Client: The target is the ribonuclease P protein component from the Patescibacteria group: MLPRLYRLKKKSDFNRLLKNGINSRYFNESLSIKFIGRIESQENSRFGFLVAKKYFKKATLRNKIRRKLRELIGQKLSLIKPGNDIVLIAKPGIENKKSIEIDKSLKIILEQAMLFKTQTK

The starting nanobody, numbered sequentially along its chain, is: QVQLVESGGGLVQAGGSLRLSCAASGIVSSIDIMGWYRQAPGKERELVAGINTGNGSTYYADSVKGRFTISRDNAKNTVYLQMNSLKPEDTAVYYCAAEDLSYDYEIYWGQGTQVTVSS

A model of the two together, with the target as the first chain:
């Protein structure tokens, strides 16, 4: 479960990120990502989940996809850099993937985006 | 609105090469990702390769890594898929796709071009 403190909720914040996140985007088979750093914030990163009604017609399916993505992100919160607003975008075909496949896709896209914390030794 | 025009498909012997092209026109400044999907008869459409139009980063499906190369001509808004060492398993209709990652999320599709690899 993804705690509410880590959720991007306001439509205006969603729209600002989607409009201004052009240079911070990556993708793979199941997911695309856009994100933008908050300049002065040490606050937790916030996550939004775009599951477009146009490509996922049933509300129950959209909610199932969102819930799965929230769960997988929640499992990784301690590993993810603070201070970013992040939107994960579900691509058509994700509804046919097992949770382990979605988890692999999520790890890869977060790594590509350099959103995992740097290991300190 | 984005329009995609594909070319370069055809019949080729196993081990051969083909180069697919996809020219984008219309409101192309909103496009975040361009790429190639394929669909074989009775199978789901799958992402083969893609390129980020901003930073040039690429994605390849495991089944084509090392054999296929995606590239983009920024001046012409055109993406290419160089397909080398083709196998009969690569036989499919190949679709160019362009993704707009805006709030309304859009995928635009080309018409598809047939690639047939004979043994």
């Amino acid at each position: 479960m993804l705690p509410r403190l880590y959720r991007l909720k306001k439509k205006s914040d969603f729209n600002r990120l989607l409009k201004n996140g052009i240079n911070s985007r990556y993708f793979n088979e199941s997911l695309s990502i856009k994100f933008i750093g908050r300049i002065e914030s040490q606050e937790n990163s916030r996550f939004g989940f775009l599951v477009a009604k146009k490509y996922f017609k049933k509300a129950t399916l959209r909610n199932k996809i969102r819930r799965k993505l929230r769960e997988l992100i929640g499992q990784k919160l301690s590993l993810i850099k603070p201070g970013n607003d992040i939107v994960l975008i579900a691509k058509p075909g994700i509804e046919n993937k097992k949770s382990i496949e979605i988890d692999k896709s999520l790890k890869i896209i977060l790594e590509q985006a350099m959103l995992f914390k740097t290991q300190t030794k | 609105q984005v329009q995609l025009v594909e070319s370069g498909g055809g019949l080729v012997q196993a081990g051969g090469s083909l180069r697919l092209s996809c020219a984008a026109s219309g409101i192309v400044s909103s496009i975040d990702i361009m790429g190639w999907y394929r669909q074989a008869p009775g199978k789901e459409r799958e992402l083969v390769a893609g390129i980020n139009t901003g930073n040039g980063s690429t994605y390849y499906a495991d089944s084509v890594k090392g054999r296929f190369t995606i590239s983009r001509d920024n001046a012409k808004n055109t993406v290419y898929l160089q397909m080398n060492s083709l196998k009969p398993e690569d036989t499919a209709v190949y679709y160019c796709a362009a993704e707009d990652l805006s709030y309304d999320y859009e995928i635009y599709w080309g018409q598809g071009t047939q690639v047939t690899v004979s043994s």

Consultant: Every structure and every shift in binding described here is a prediction, not a measurement.

Client: What happens if we change the binder's Ile107 to Met?

Consultant: That is predicted to be harmful. In the template, our best design so far, this CDR3 residue rests against the target's Pro92 while its backbone hydrogen-bonds to the target's Tyr55. The variant cannot be placed reliably, but flexible, unbranched Met may fill that spot less snugly.

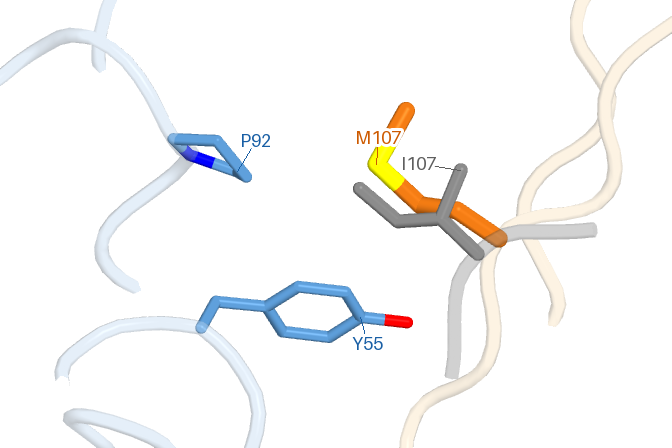
Ile107 to Met beside Tyr55 and Pro92, with the old side chain gray, the new one orange and target residues blue. Each close-up shows one of several predicted models, with close polar atoms joined by dashes; the text goes by what most predictions agree on, which may be fewer bonds.

Client: And Ile107 to Gly?

Consultant: This variant is far less likely to bind, by the model, and its placement is uncertain. Gly has no side chain to cover the target's Pro92, and it may loosen the backbone that bonds to Tyr55.

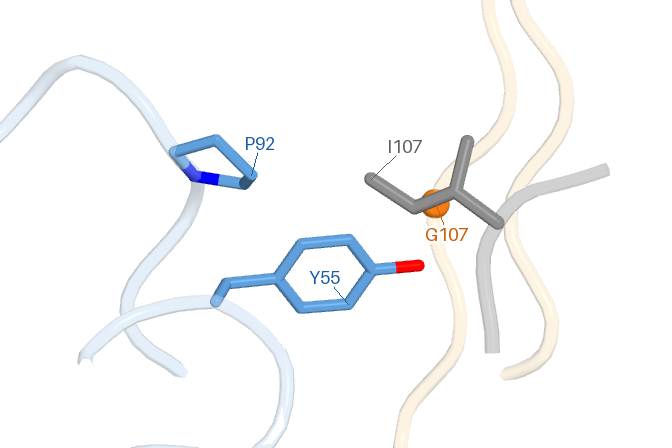
Ile107 to Gly, with the target's Tyr55 and Pro92.

Client: What about its neighbor, Glu106 to Asp?

Consultant: It is predicted to be harmless, with no real gain, so the template stays. The shorter acid keeps the salt bridge to the target's Lys54 and adds a hydrogen bond to Tyr55. It no longer lies along Lys54, however, and the binder's Ile107 loses touch with the target's Pro92. These effects may cancel.

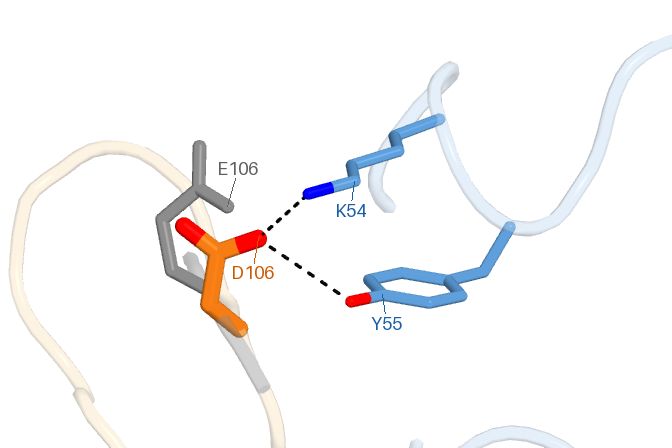
Glu106 to Asp, with the target's Lys54 and Tyr55.

Client: In CDR2, how does Asn52 to Gln fare?

Consultant: The change is predicted to be very harmful. Asn52 nestles against the target's Arg25, hydrogen-bonding to both its backbone and its side chain. No dependable arrangement emerges with Gln. It offers the same amide one carbon farther out, so the site probably needs a short side chain.

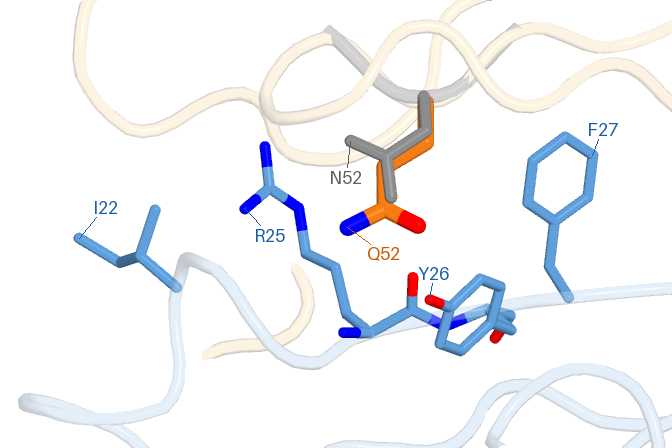
Asn52 to Gln, overlaid on the earlier design's pose, with the target's Ile22, Arg25, Tyr26 and Phe27.

Client: Suppose we combine Asp32 to Tyr with Thr53 to Phe?

Consultant: By the model, that variant is less likely to bind. Both original residues engage the target's Arg25: Asp32 in CDR1 through a salt bridge and a backbone hydrogen bond, Thr53 in CDR2 through a hydrogen bond. Bulky, uncharged rings plausibly serve that arginine less well, but the new pose is unreliable and neither change can be blamed alone.

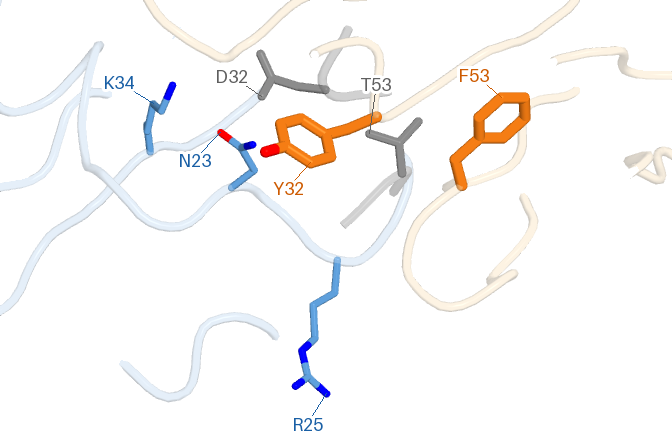
Asp32 to Tyr and Thr53 to Phe, with the target's Asn23, Arg25 and Lys34.

Client: Back in CDR3, what does Tyr105 to Phe do?

Consultant: The prediction is that it is harmless, though no improvement, and we keep Tyr. The original ring sits against the target's Ala52, Tyr55 and Ile89. Phe holds the latter two and trades Ala52 for Lys91, while the binder's Asn52 fits less closely against the target's Arg25. The hydroxyl appears dispensable.

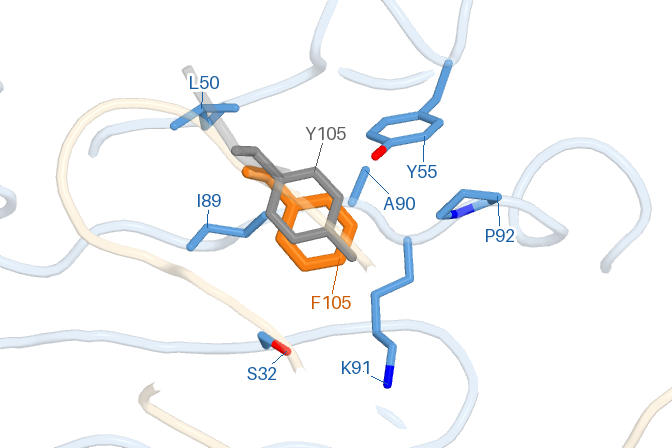
Tyr105 to Phe, with nearby target residues including Tyr55, Ile89 and Lys91.

Client: What if Tyr105 to Phe comes with Gly50 to Asp and Tyr103 to Gly?

Consultant: Together they are predicted to be very harmful. Gly50 in CDR2 only grazes the target's Phe27, while Tyr103 in CDR3 lies against the target's Lys11, Phe14 and Leu18. The variant has no trustworthy pose. Since Phe105 is tolerated alone, suspicion falls on the new charge near Phe27, the lost ring at 103, or the combination.

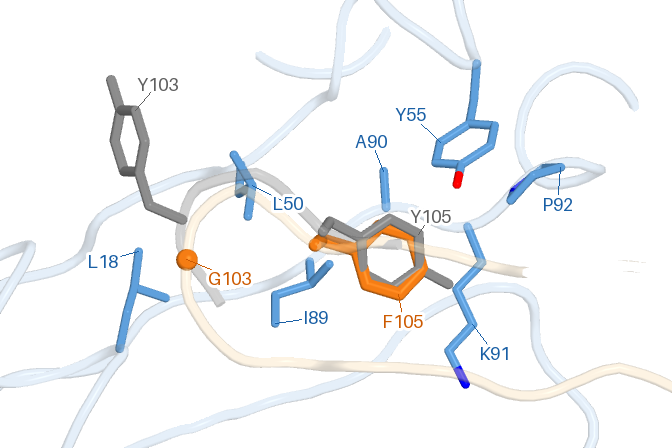
Tyr105 to Phe and Tyr103 to Gly, with target residues including Leu18, Leu50, Tyr55 and Ile89.

Client: How about Leu101 to Phe with Glu106 to Asp?

Consultant: This variant is about as likely to bind as the template, by the model, and is not adopted. Phe101 in CDR3 meets the same target residues as Leu: Arg25, Ser32, Lys34 and Ile89. Asp106 still pairs with the target's Lys54. Elsewhere, the binder's Asn52 eases off Arg25 and its Tyr103 leaves Lys11 and Phe14. The larger side chain seems to fit without adding anything.

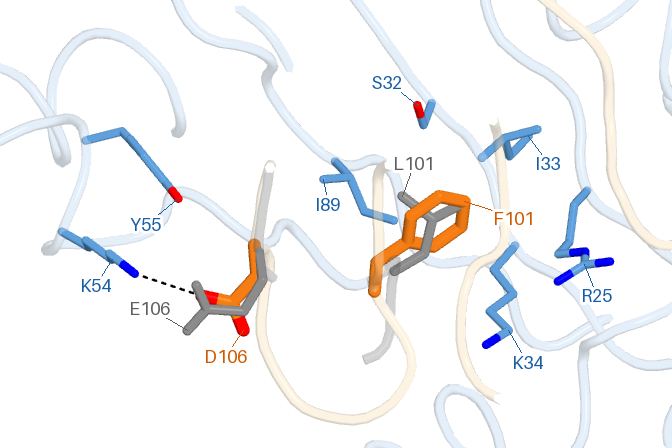
Leu101 to Phe and Glu106 to Asp, with target residues including Arg25, Lys34, Lys54 and Ile89.

Client: What comes of Tyr105 to Arg?

Consultant: Arg is predicted to be harmful here, and the model cannot settle on a pose. A flexible cation replaces the ring that covers the target's Ala52, Tyr55 and Ile89. That probably suits neither this largely nonpolar patch nor the target lysines around it.

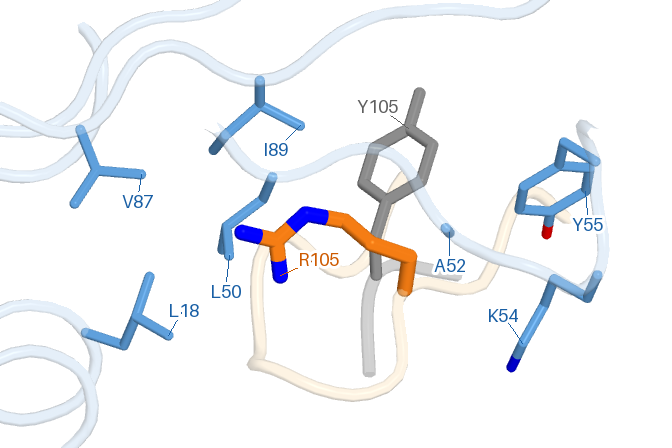
Tyr105 to Arg, with target residues including Ala52, Lys54, Tyr55 and Ile89.

Client: And Asp32 to Val, Tyr103 to Ile and Tyr105 to Thr together?

Consultant: The model makes this variant much less likely to bind, with no credible placement. It removes the acid facing the target's Arg25, along with the rings that reach the target's Phe14 and Tyr55. Their separate costs cannot be untangled.

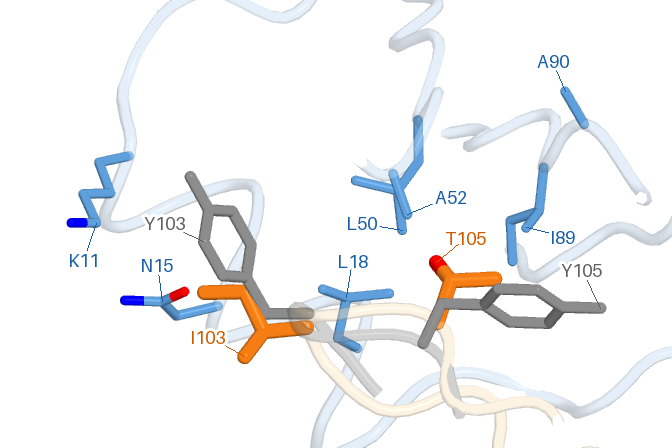
Tyr105 to Thr and Tyr103 to Ile, with target residues including Lys11, Leu18, Ala52 and Ile89.

Client: What about Asn52 to Asp with Ile107 to Leu?

Consultant: The pair is predicted to be helpful and becomes the template. Asp52 replaces Asn's hydrogen bonds to the target's Arg25 with a salt bridge, adding charge without the length of Gln. Leu107 keeps the backbone bond to the target's Tyr55 and the contact with Pro92, and now leans against Tyr55 as well. Either change, or both, could supply the gain.

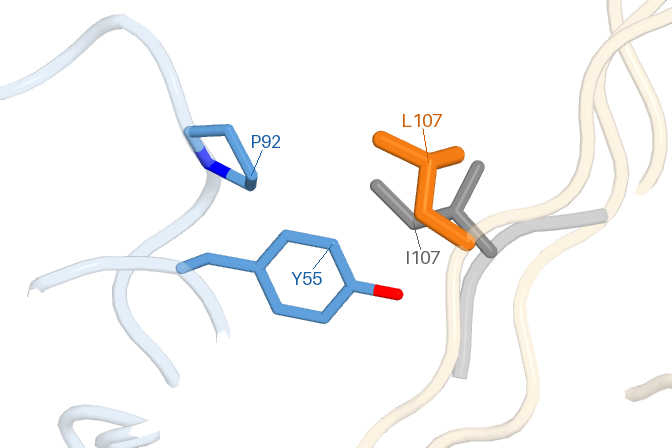
Ile107 to Leu, with the target's Tyr55 and Pro92.

Client: How does Ile51 to Lys compare with that?

Consultant: It is more likely to bind, by the model, so Lys51 is carried forward. This CDR2 position only brushes the target's Phe27, before and after. The new contacts arise elsewhere: the binder's framework Glu44 meets the target's Asn96, Tyr103 meets Leu18, and Glu106 hydrogen-bonds to Tyr55. The benefit may be indirect, through a small shift in how the nanobody sits.

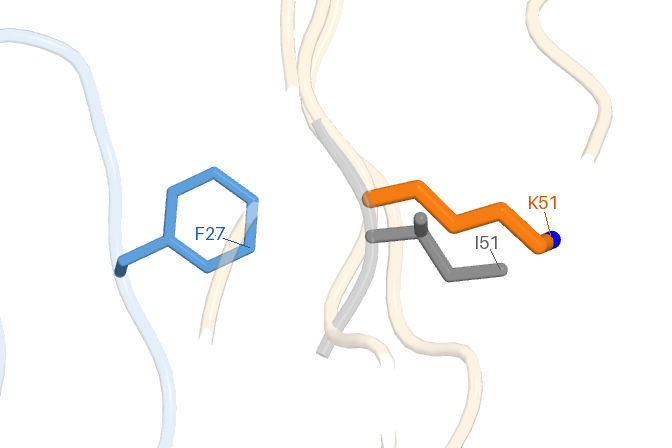
Ile51 to Lys, with the target's Phe27.

Client: What happens with Ser57 to Ile, Thr58 to Met and Glu99 to Asp?

Consultant: That set is predicted to be very harmful. In CDR2, Ile57 turns a glancing contact with the target's Tyr26 into a close one, while Met58 loses Thr's light touch on Phe27. The binder's Leu47 and Leu101 also gain contacts with the target's Asn28 and Lys34, respectively. In CDR3, though, Asp99 hardly reaches the target's Lys91, which formed a salt bridge with Glu. That loss is a plausible cause, although no variant isolates it.

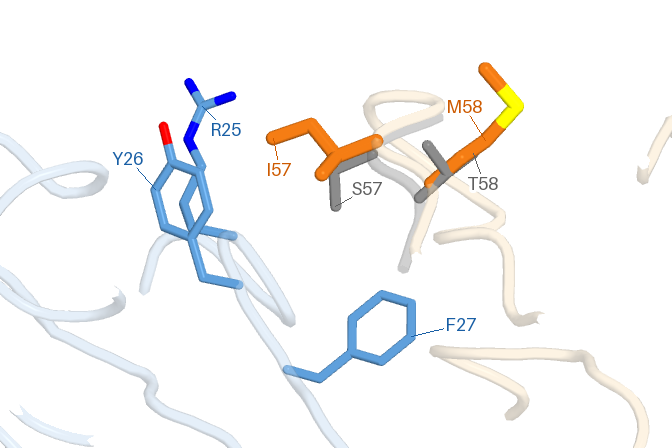
Ser57 to Ile and Thr58 to Met, with the target's Arg25, Tyr26 and Phe27.

Client: And Asp100 to Asn?

Consultant: This change is predicted to be helpful and joins the template. Neither residue at this CDR3 position makes lasting contact with the target, so contacts do not explain the result. An effect on the loop's shape is possible.

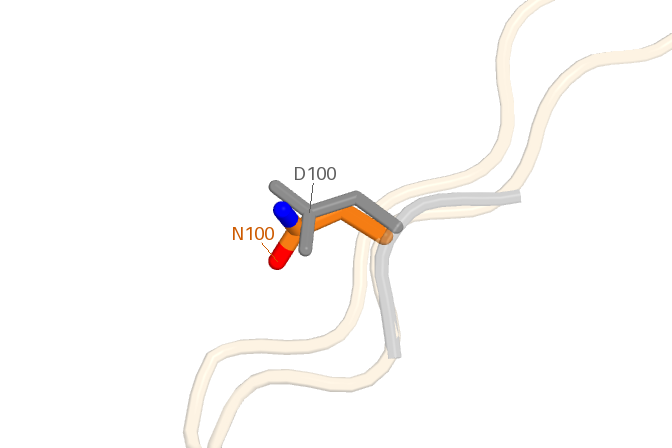
Asp100 to Asn, with no target residue close enough to be drawn.

Client: What does Tyr105 to Trp do?

Consultant: With Trp, the design is far less likely to bind, by the model. Tyr105 in this template touches the target's Ala52, Tyr55, Ile89 and Pro92. Trp trades Ala52 for Lys91, much as Phe did without penalty, so that swap alone is a poor explanation. The double ring may simply be too bulky to sit well.

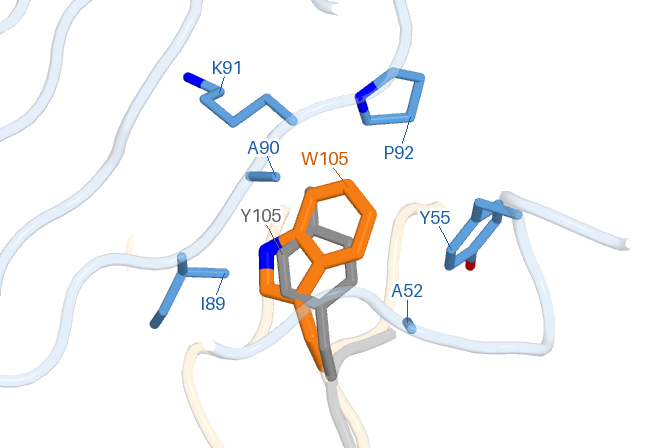
Tyr105 to Trp, with target residues including Ala52, Tyr55, Ile89, Lys91 and Pro92.

Client: How about Ser30 to Ile, Ile33 to Leu and Tyr103 to Gly?

Consultant: The combination is predicted to be helpful, and all three enter the template. In CDR1, position 30 still has no stable target contact, and Leu33 rests on the target's Phe27 as Ile did. Gly103 gives up the ring's contacts with the target's Lys11, Phe14 and Leu50, only skimming Leu18 and Leu50. The contacts do not explain the gain, but the ring is evidently dispensable here. That makes Gly50 to Asp the likelier culprit in the earlier Gly103 variant, though the template differed.

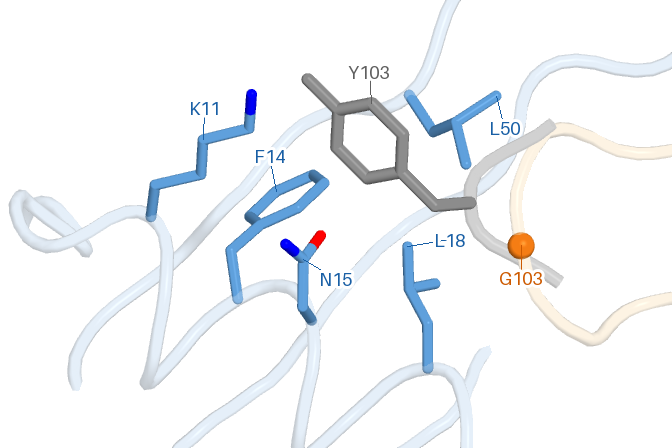
Tyr103 to Gly, with the target's Lys11, Phe14, Asn15, Leu18 and Leu50.

Client: What about Lys51 to Gly, Gly103 to Val and Tyr105 to Val?

Consultant: These are predicted to be very harmful, and the variant's position is uncertain. Lys51 has only a faint contact with the target's Phe27, as Gly103 does with Leu18 and Leu50, whereas Tyr105 sits firmly against Tyr55, Ile89 and Pro92. Losing that ring is a reasonable suspect, but so is removing the previously favorable Lys51, and Val103 may contribute.

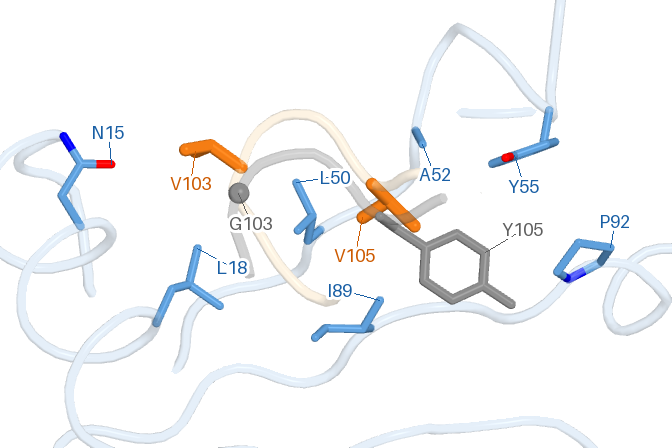
Tyr105 to Val and Gly103 to Val, with target residues including Leu18, Leu50, Tyr55, Ile89 and Pro92.

Client: Which design is best overall?

Consultant: The template carrying Ile30, Leu33, Lys51, Asp52, Asn100, Gly103 and Leu107. By the model, it is far more likely to bind than the start, although its predicted interface is only moderately certain.

Its sequence is: QVQLVESGGGLVQAGGSLRLSCAASGIVSIIDLMGWYRQAPGKERELVAGKDTGNGSTYYADSVKGRFTISRDNAKNTVYLQMNSLKPEDTAVYYCAAENLSGDYELYWGQGTQVTVSS

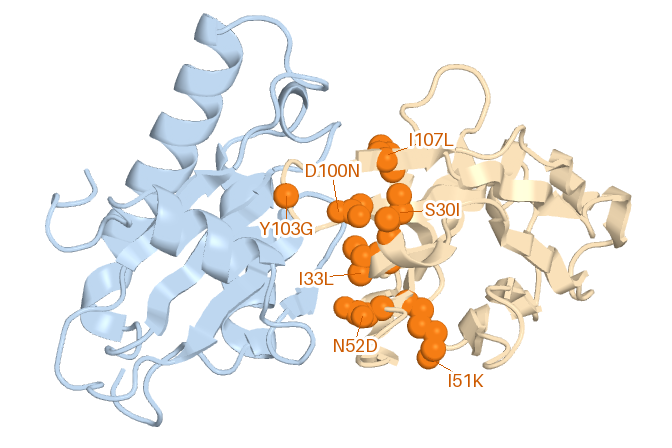
The final complex, with the target pale blue, the binder pale orange and side chains that differ from the start as orange spheres.

Client: So what does this target want from a binder?

Consultant: The predictions favor acids facing its basic residues: the binder's Asp32 and Asp52 at the target's Arg25, Glu99 at Lys91, and Glu or Asp at 106 for Lys54.

They also favor well-sized nonpolar side chains. Binder position 105 suits Tyr or Phe against the target's Tyr55 and Ile89. Position 107 suits branched Leu or Ile against the target's Pro92, with its backbone bonded to Tyr55. Leu or Phe at 101 covers the target's Ile89, and Leu33 and Tyr59 cover its Phe27. Lys51 and Asn100 are favored despite little or no direct contact, and position 103 needs no ring.

The predictions argue against Gln at 52, Arg or Trp at 105, and Met or Gly at 107. Less certainly, because these came with other changes, they discourage removing the acid at 32, shortening it at 99, adding one at 50, or shrinking the side chain at 105.